The target is the ascorbate-specific PTS system EIIA component from Oceanotoga.

Target sequence: MSGKHYLEAVFLNEIIPLQNIKTNINAENWEQAVRISGELLLKNKSIKENYILKMIENVKKYGPYIVISPGIALAHAESSDDVLKNDISMIILKNGVKFGNKANDPVKIIISFSAKESKSHLKILSKLSEIMDNKDFYKKITNINKSEEIYTFINK

Starting minibinder sequence: SSEAAAEFADYLKENYDDNIEEFIELAEKLREDVSESMIEKYDKILSLLKELADLYREIKDNGEENEESDKEFKRVYRILIKRFAGIFIYSLDQ

A model of the two together, with the target as the first chain:
């Protein structure tokens, strides 16, 4: 590898692992949705349980700043001893939930991630930015019923 | 409010989309208006912006720039603009 720049390396790697993609998820509210998404990171041993609590507390304390575009939330918390590995999860809800962001609610796609440091944080955003740049991303993802098909669409 | 944050994000994109360095200068100035309870979160988003600017400058200086890396930089930058707008507007409500 000829020292290709940091941002381009994202295309050579899996964006979101298949086991971290779940569709048709029932969540009664945003807090439950964030918890379910974060539990995928916990299952991979990428975070400790307290990281999920921190993500939820951040939304309660700082408002729904994590809802960054129509229907999509990017949940994360600050790096600490609670982050063991860089990781990304995605859940797609059967029915959207409201975070309290009138411009972007309701949310059906919750992406949670853990990043050990600022550079890893930027790498994760770069990976996610490509799939979200497709204006049909939300429509296609929310209409796919199988995690395997979502995985293939995302990682093309 | 979330409407005010969205309007501010649109303003920032419209006026700073092509100049992350000017945006960072604005963010440095706005820092003095940020509530004490929000300053840690604010400084972390500012640090991310600065690191992004440094990485992009390094890519350009090394002659490694191409169309795909420019698009990815712009997308990441716009995500950070939206996060920044939300954090700043929410900090004023504190």
């Amino acid at each position: 590898m000829s020292g290709k720049h940091y941002l381009e390396a994202v295309f050579l790697n899996e964006i979101i692992p298949l086991q971290n993609i779940k569709t048709n998820i029932n969540a009664e509210n945003w807090e439950q949705a964030v918890r379910i998404s974060g539990e995928l990171l916990l299952k991979n041993k990428s975070i400790k349980e307290n990281y999920i609590l921190k993500m939820i507390e951040n939304v309660k304390k700082y408002g729904p700043y994590i809802v960054i575009s129509p229907g999509i939330a990017l949940a994360h918390a600050e790096s600490s001893d609670d982050v063991l590995k860089n990781d990304i999860s995605m859940i797609i809800l059967k029915n959207g939930v409201k975070f309290g962001n009138k411009a972007n609610d309701p949310v059906k796609i919750i992406i949670s991630f853990s990043a050990k440091e600022s550079k890893s944080h930027l790498k994760i955003l770069s990976k996610l930015s490509e799939i979200m740049d497709n204006k049909d991303f939300y429509k296609k993802i929310t209409n796919i019923n199988k995690s395997e098909e979502i995985y293939t669409f995302i990682n093309k | 409010s979330s409407e005010a944050a969205a309007e501010f994000a649109d303003y920032l994109k419209e006026n700073y989309d092509d100049n992350i360095e000017e945006f960072i200068e604005l963010a440095e100035k706005l820092r003095e208006d940020v509530s004490e309870s929000m300053i840690e979160k604010y400084d972390k988003i500012l640090s991310l912006l600065k690191e992004l600017a440094d990485l992009y400058r390094e890519i350009k200086d090394n002659g490694e720039e191409n169309e795909e890396s420019d698009k990815e930089f712009k997308r990441v930058y716009r995500i950070l603009i939206k996060r920044f707008a939300g954090i700043f507007i929410y900090s004023l409500d504190q």

All structures and binding outcomes here are computed predictions rather than measurements.

## Candidate 1: Leu55Glu

The template, meaning the best design so far, is initially the starting binder. Its Leu55, in helix 3, rests against target Tyr6. Is the Leu55Glu variant predicted to be a stronger binder or a weaker one?

Result: A weaker one. No reliable bound arrangement emerges, perhaps because a charged side chain suits this nonpolar contact poorly.

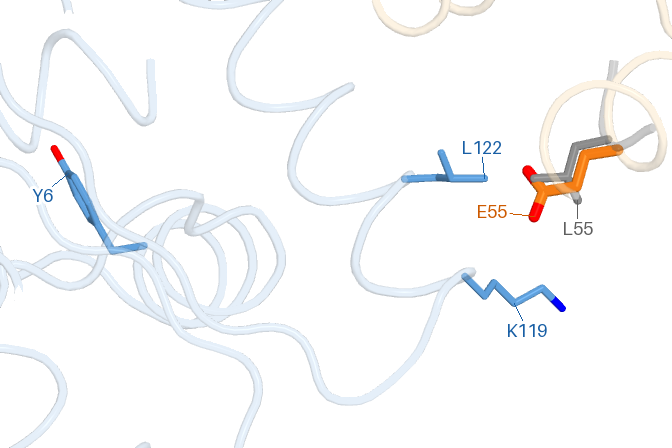
Leu55Glu, with the old side chain gray, the new one orange, and target Tyr6, Lys119 and Leu122 blue. Only one of the repeated predictions is pictured each time, with dashes for its possible hydrogen bonds; a bond that most other predictions lack is treated as absent in the text.

## Candidate 2: Ser37Ala

Binder Ser37, in helix 3, grazes target Tyr62. Does Ser37Ala favour or disfavour predicted binding?

Result: It favours binding greatly, and this candidate becomes the template. Ala37 only brushes target Lys61 and Tyr62. Elsewhere, binder Lys41 and Ile87 gain packing against target Tyr65, and binder Lys82 against target Ile68, while binder Tyr90 stops packing against target Lys61. Alanine's preference for helices may help seat the binder.

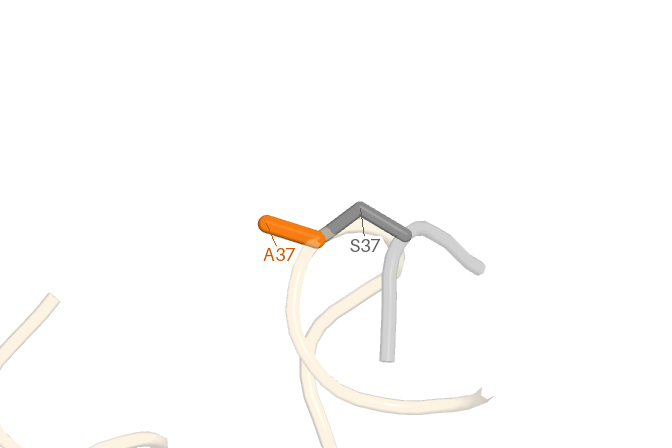
Ser37Ala, with no target residue near enough to draw.

## Candidate 3: Leu52Arg, Glu72Lys, Leu80Asn, Lys82Gly

Binder Leu52, in helix 3, skims target Leu122. In helix 4, Glu72 hydrogen-bonds to target Ser126, Leu80 brushes target Leu122 and Leu125, and Lys82 lies against target Ile68. What do these four replacements do to binding?

Result: They sharply weaken predicted binding, leaving no dependable model of the complex. Polar groups near the target's leucines, the charge reversal and a helix-loosening glycine could each contribute.

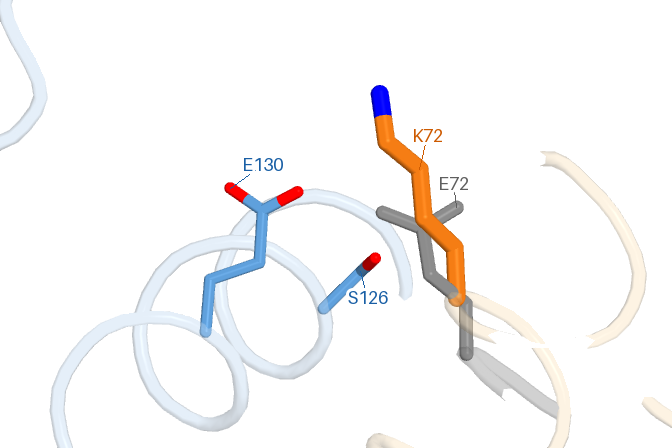
Glu72Lys beside target Ser126 and Glu130.

## Candidate 4: Met38Ser, Leu48Gln, Tyr77Phe, Arg83Leu

In binder helix 3, Met38 contacts target Tyr62, and Leu48 contacts target Ser118, His121 and Leu122. In helix 4, Tyr77 has no lasting target contact, while Arg83 hydrogen-bonds to target His121 and leans on Leu125. How would you describe the combined impact of these replacements on binding?

Result: Positive, the prediction suggests, and all four enter the template. Leu83 nestles against target Tyr65, Ile68 and His76, Gln48 hydrogen-bonds to target His121, Ser38 only grazes target Tyr62, and Phe77 makes no steady contact. Binder Tyr90 trades target Tyr62 for Pro64, Tyr65 and a hydrogen bond to Asn101. Leucine plausibly suits its largely nonpolar surroundings, but no replacement can be credited alone.

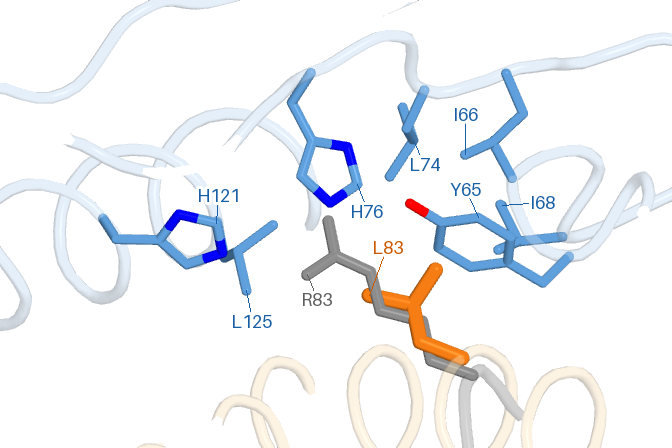
Arg83Leu among target Tyr65, Ile68, His76, His121 and Leu125.

## Candidate 5: Lys44Glu

Binder Lys44, in helix 3, lies against target Glu78. Is complex formation favoured or disfavoured by Lys44Glu?

Result: Neither; predicted binding is about the same, so the template keeps lysine. Glu44 still touches target Glu78 despite their like charges, possibly because water screens the repulsion.

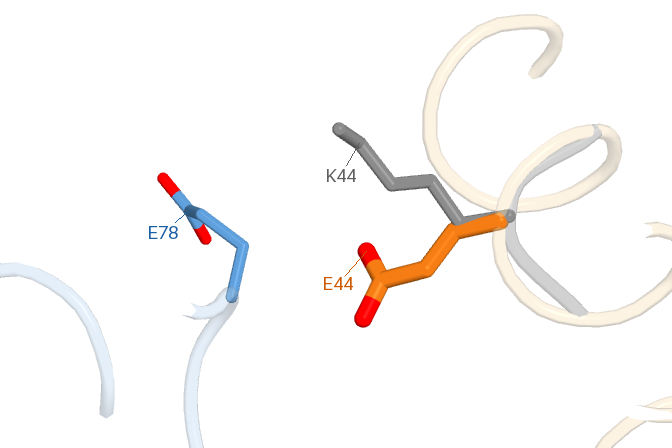
Lys44Glu beside target Glu78.

## Candidate 6: Ser69Thr

Binder Ser69, in helix 4, has no persistent contact with the target. Does Ser69Thr make a stronger binder than the template, or a weaker one?

Result: Neither; it is predicted to bind equivalently and is not kept. Threonine also lacks a steady target partner, which probably explains the indifference.

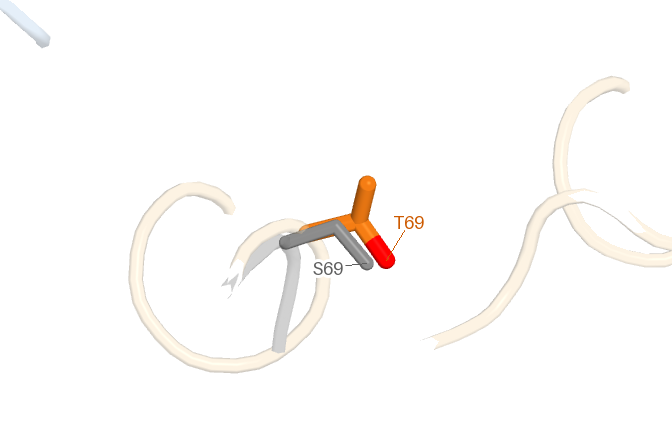
Ser69Thr, with no target residue within drawing range.

## Candidate 7: Ile79Gln

Binder Ile79, in helix 4, presses against target Leu125 and Ser129. Does Ile79Gln favour or disfavour binding?

Result: It strongly disfavours predicted binding. The binder can no longer be placed with confidence. A polar amide is probably a poor substitute for isoleucine's hydrocarbon against the target's leucine.

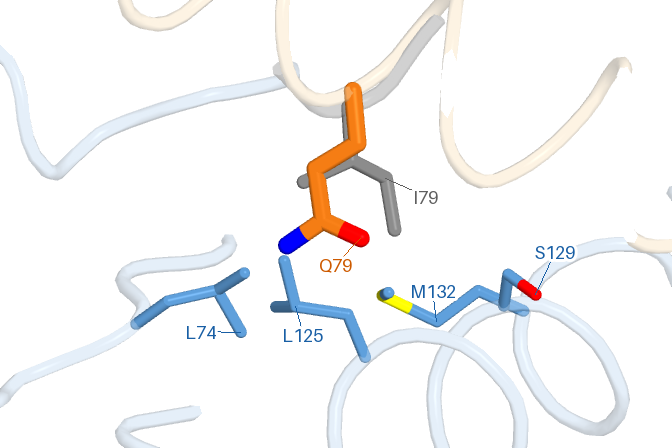
Ile79Gln laid onto the template's pose, with target Leu74, Leu125, Ser129 and Met132.

## Candidate 8: Asn62Gln

Binder Asn62, in helix 3, makes no stable target contact. What does Asn62Gln do to binding?

Result: Nothing notable; predicted binding holds steady, and the template stands. The longer amide finds no regular partner either, so the interface presumably changes little.

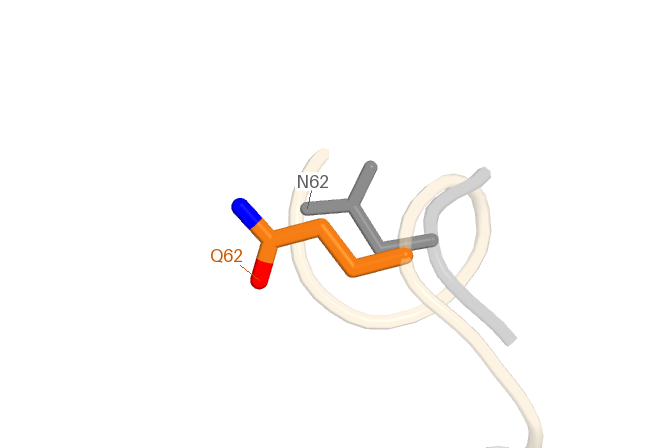
Asn62Gln, with no target residue close enough to show.

## Candidate 9: Lys41Leu, Ile59Ala, Asn66Thr, Leu83Arg

Binder Lys41, in helix 3, touches target Tyr62 and Tyr65 and forms a salt bridge with Glu78. Binder Leu83 contacts target Tyr65, Ile68 and His76. The binder's Ile59 (helix 3) and Asn66 (a loop) lack steady target contacts. How would you describe the impact of replacing all four?

Result: Strongly negative, by prediction. Leu41 retains both tyrosines but loses the salt bridge, and Arg83 exchanges its packing for a hydrogen bond to target His121. Binder Ser2, Leu80 and Tyr90 also lose contacts.

New contacts with target Gly3 and Tyr6, and a salt bridge from binder Lys44 to target Glu78, apparently fail to compensate. Positions 41 and 83 are the likeliest causes, though neither is tested alone.

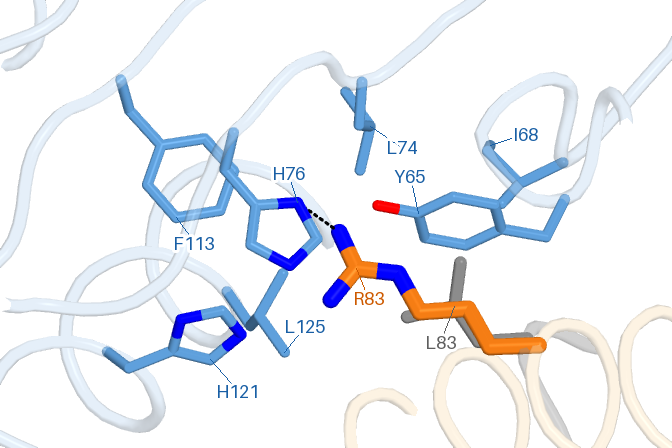
Leu83Arg among target Tyr65, Ile68, His76, His121 and Leu125.

## Candidate 10: Gly86Met

Binder Gly86, in helix 4, just reaches target Tyr65. Is complex formation favoured or disfavoured by Gly86Met?

Result: Heavily disfavoured in the prediction, with no trustworthy bound structure. Glycine may let the helix approach the target's loop so closely that methionine has no room.

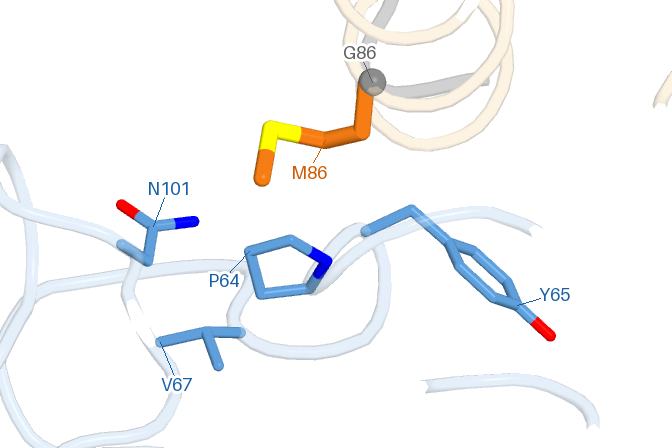
Gly86Met laid onto the template's pose, with target Pro64, Tyr65, Val67 and Asn101.

## Candidate 11: Leu55Ile

In the current template, Leu55 makes only glancing contact with target Leu122. Is the Leu55Ile variant a stronger binder or a weaker one?

Result: Neither; its predicted binding is comparable, and leucine stays. Isoleucine makes the same light contact. Set beside the earlier glutamate, this suggests that nonpolar character matters more here than exact shape.

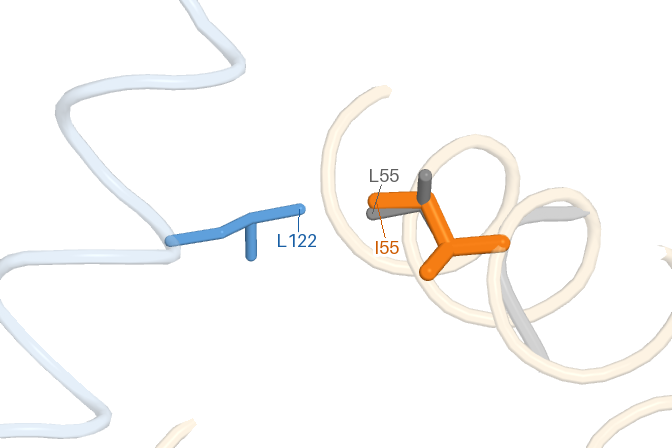
Leu55Ile beside target Leu122.

## Candidate 12: Lys82Arg

Binder Lys82 rests on target Ile68 and hydrogen-bonds to its backbone. Does Lys82Arg favour or disfavour predicted binding?

Result: It does neither, and the template is unchanged. Arginine keeps the packing without the hydrogen bond, suggesting that this bond contributes little.

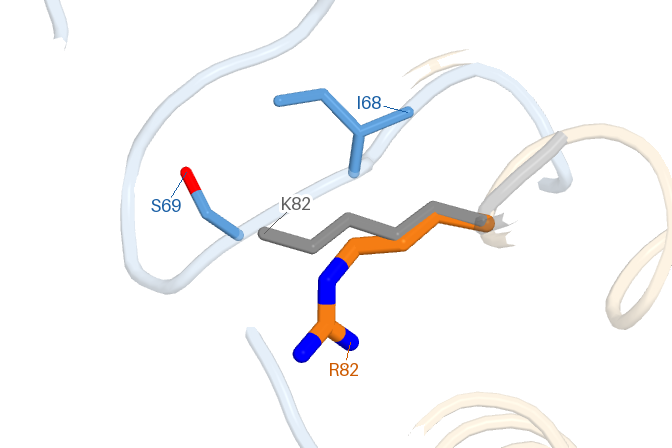
Lys82Arg beside target Ile68 and Ser69.

## Candidate 13: Leu80Ile

Binder Leu80 now sits against target Leu125. What does Leu80Ile do to binding?

Result: Little, according to the prediction, so it is not adopted. Ile80 maintains the contact, although binder Ile79 loses its own with target Leu125. Either isomer probably keeps this patch adequately covered.

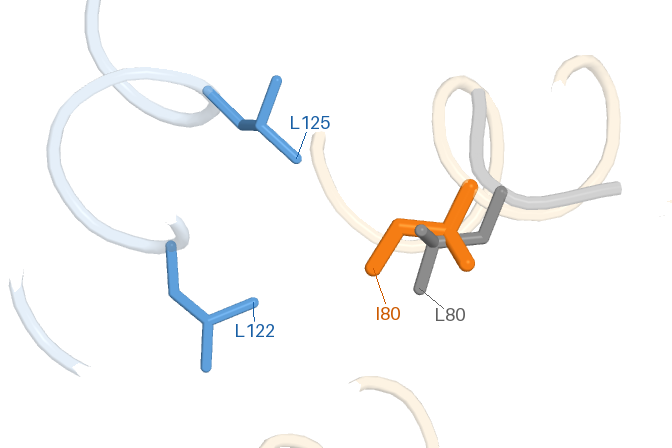
Leu80Ile beside target Leu122 and Leu125.

## Candidate 14: Ile87Asn

Binder Ile87, in helix 4, packs against target Tyr62 and Tyr65. How would you describe the impact of Ile87Asn on predicted binding?

Result: Negative, most likely. Asn87 scarcely reaches either tyrosine, although binder Lys41 gains a hydrogen bond to target Tyr65. The loss of nonpolar packing against the rings seems to outweigh that gain.

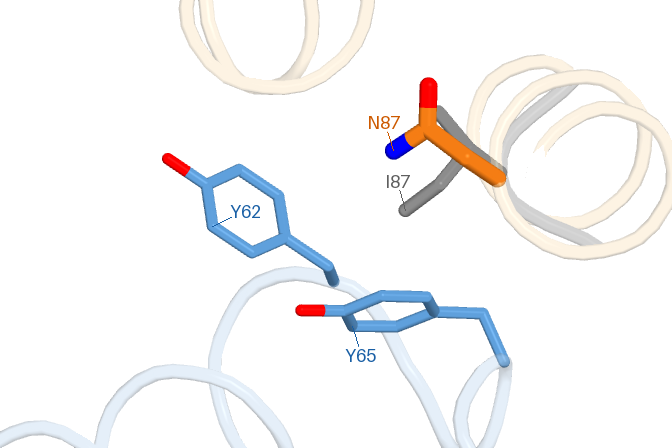
Ile87Asn beside target Tyr62 and Tyr65.

## Candidate 15: Arg75Gln

Binder Arg75, in helix 4, touches target Ser129 and forms a salt bridge with target Asp133. Is complex formation favoured or disfavoured by Arg75Gln?

Result: Neither; it is predicted to be essentially unaffected, and arginine stays. Gln75 hydrogen-bonds to both residues, while binder Lys71 takes up a salt bridge with target Asp133, which may compensate.

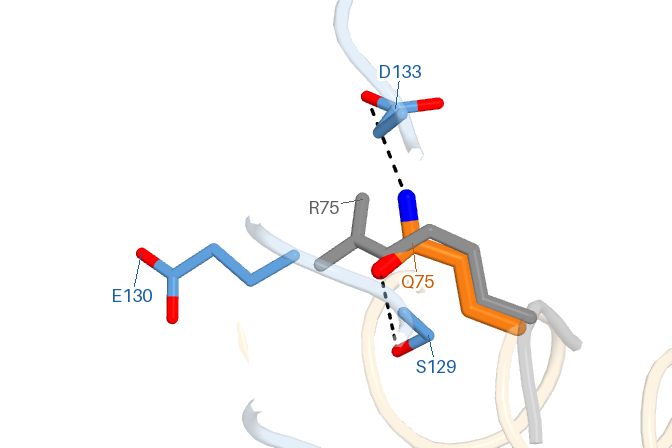
Arg75Gln beside target Ser129, Glu130 and Asp133.

## What the target wants

The best design is candidate 4, carrying Ser37Ala, Met38Ser, Leu48Gln, Tyr77Phe and Arg83Leu. It is predicted to bind far better than the start, through a confidently modelled interface.

Final sequence: SSEAAAEFADYLKENYDDNIEEFIELAEKLREDVSEASIEKYDKILSQLKELADLYREIKDNGEENEESDKEFKRVFRILIKLFAGIFIYSLDQ

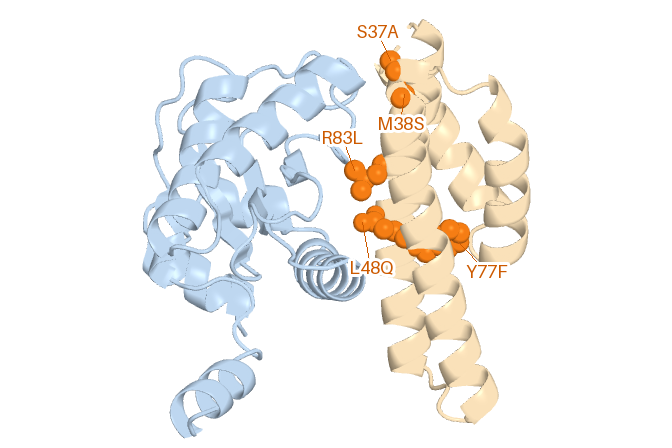
The final complex, with the target pale blue, the binder pale orange and side chains that differ from the start as orange spheres.

The predictions favour a nonpolar face on binder helix 4: Val76, Ile79 and Leu80 against target Leu125, and Leu83 and Ile87 against the target patch of Tyr62, Tyr65, Ile68 and His76. Single replacements support this at positions 79 and 87, whereas the case for Leu83 rests on grouped changes. They also favour alanine over serine at binder position 37, glycine over methionine at 86, and a nonpolar residue at 55.

Polar contacts surround this core in the model, with binder Lys41, Gln48, Glu72 and Tyr90 pairing with target Glu78, His121, Ser126 and Asn101, respectively. Binder positions 44, 75 and 82 tolerate the polar alternatives tried, without gain. The predictions argue against polar side chains at 79 and 87, a negative charge at 55, and bulk at 86.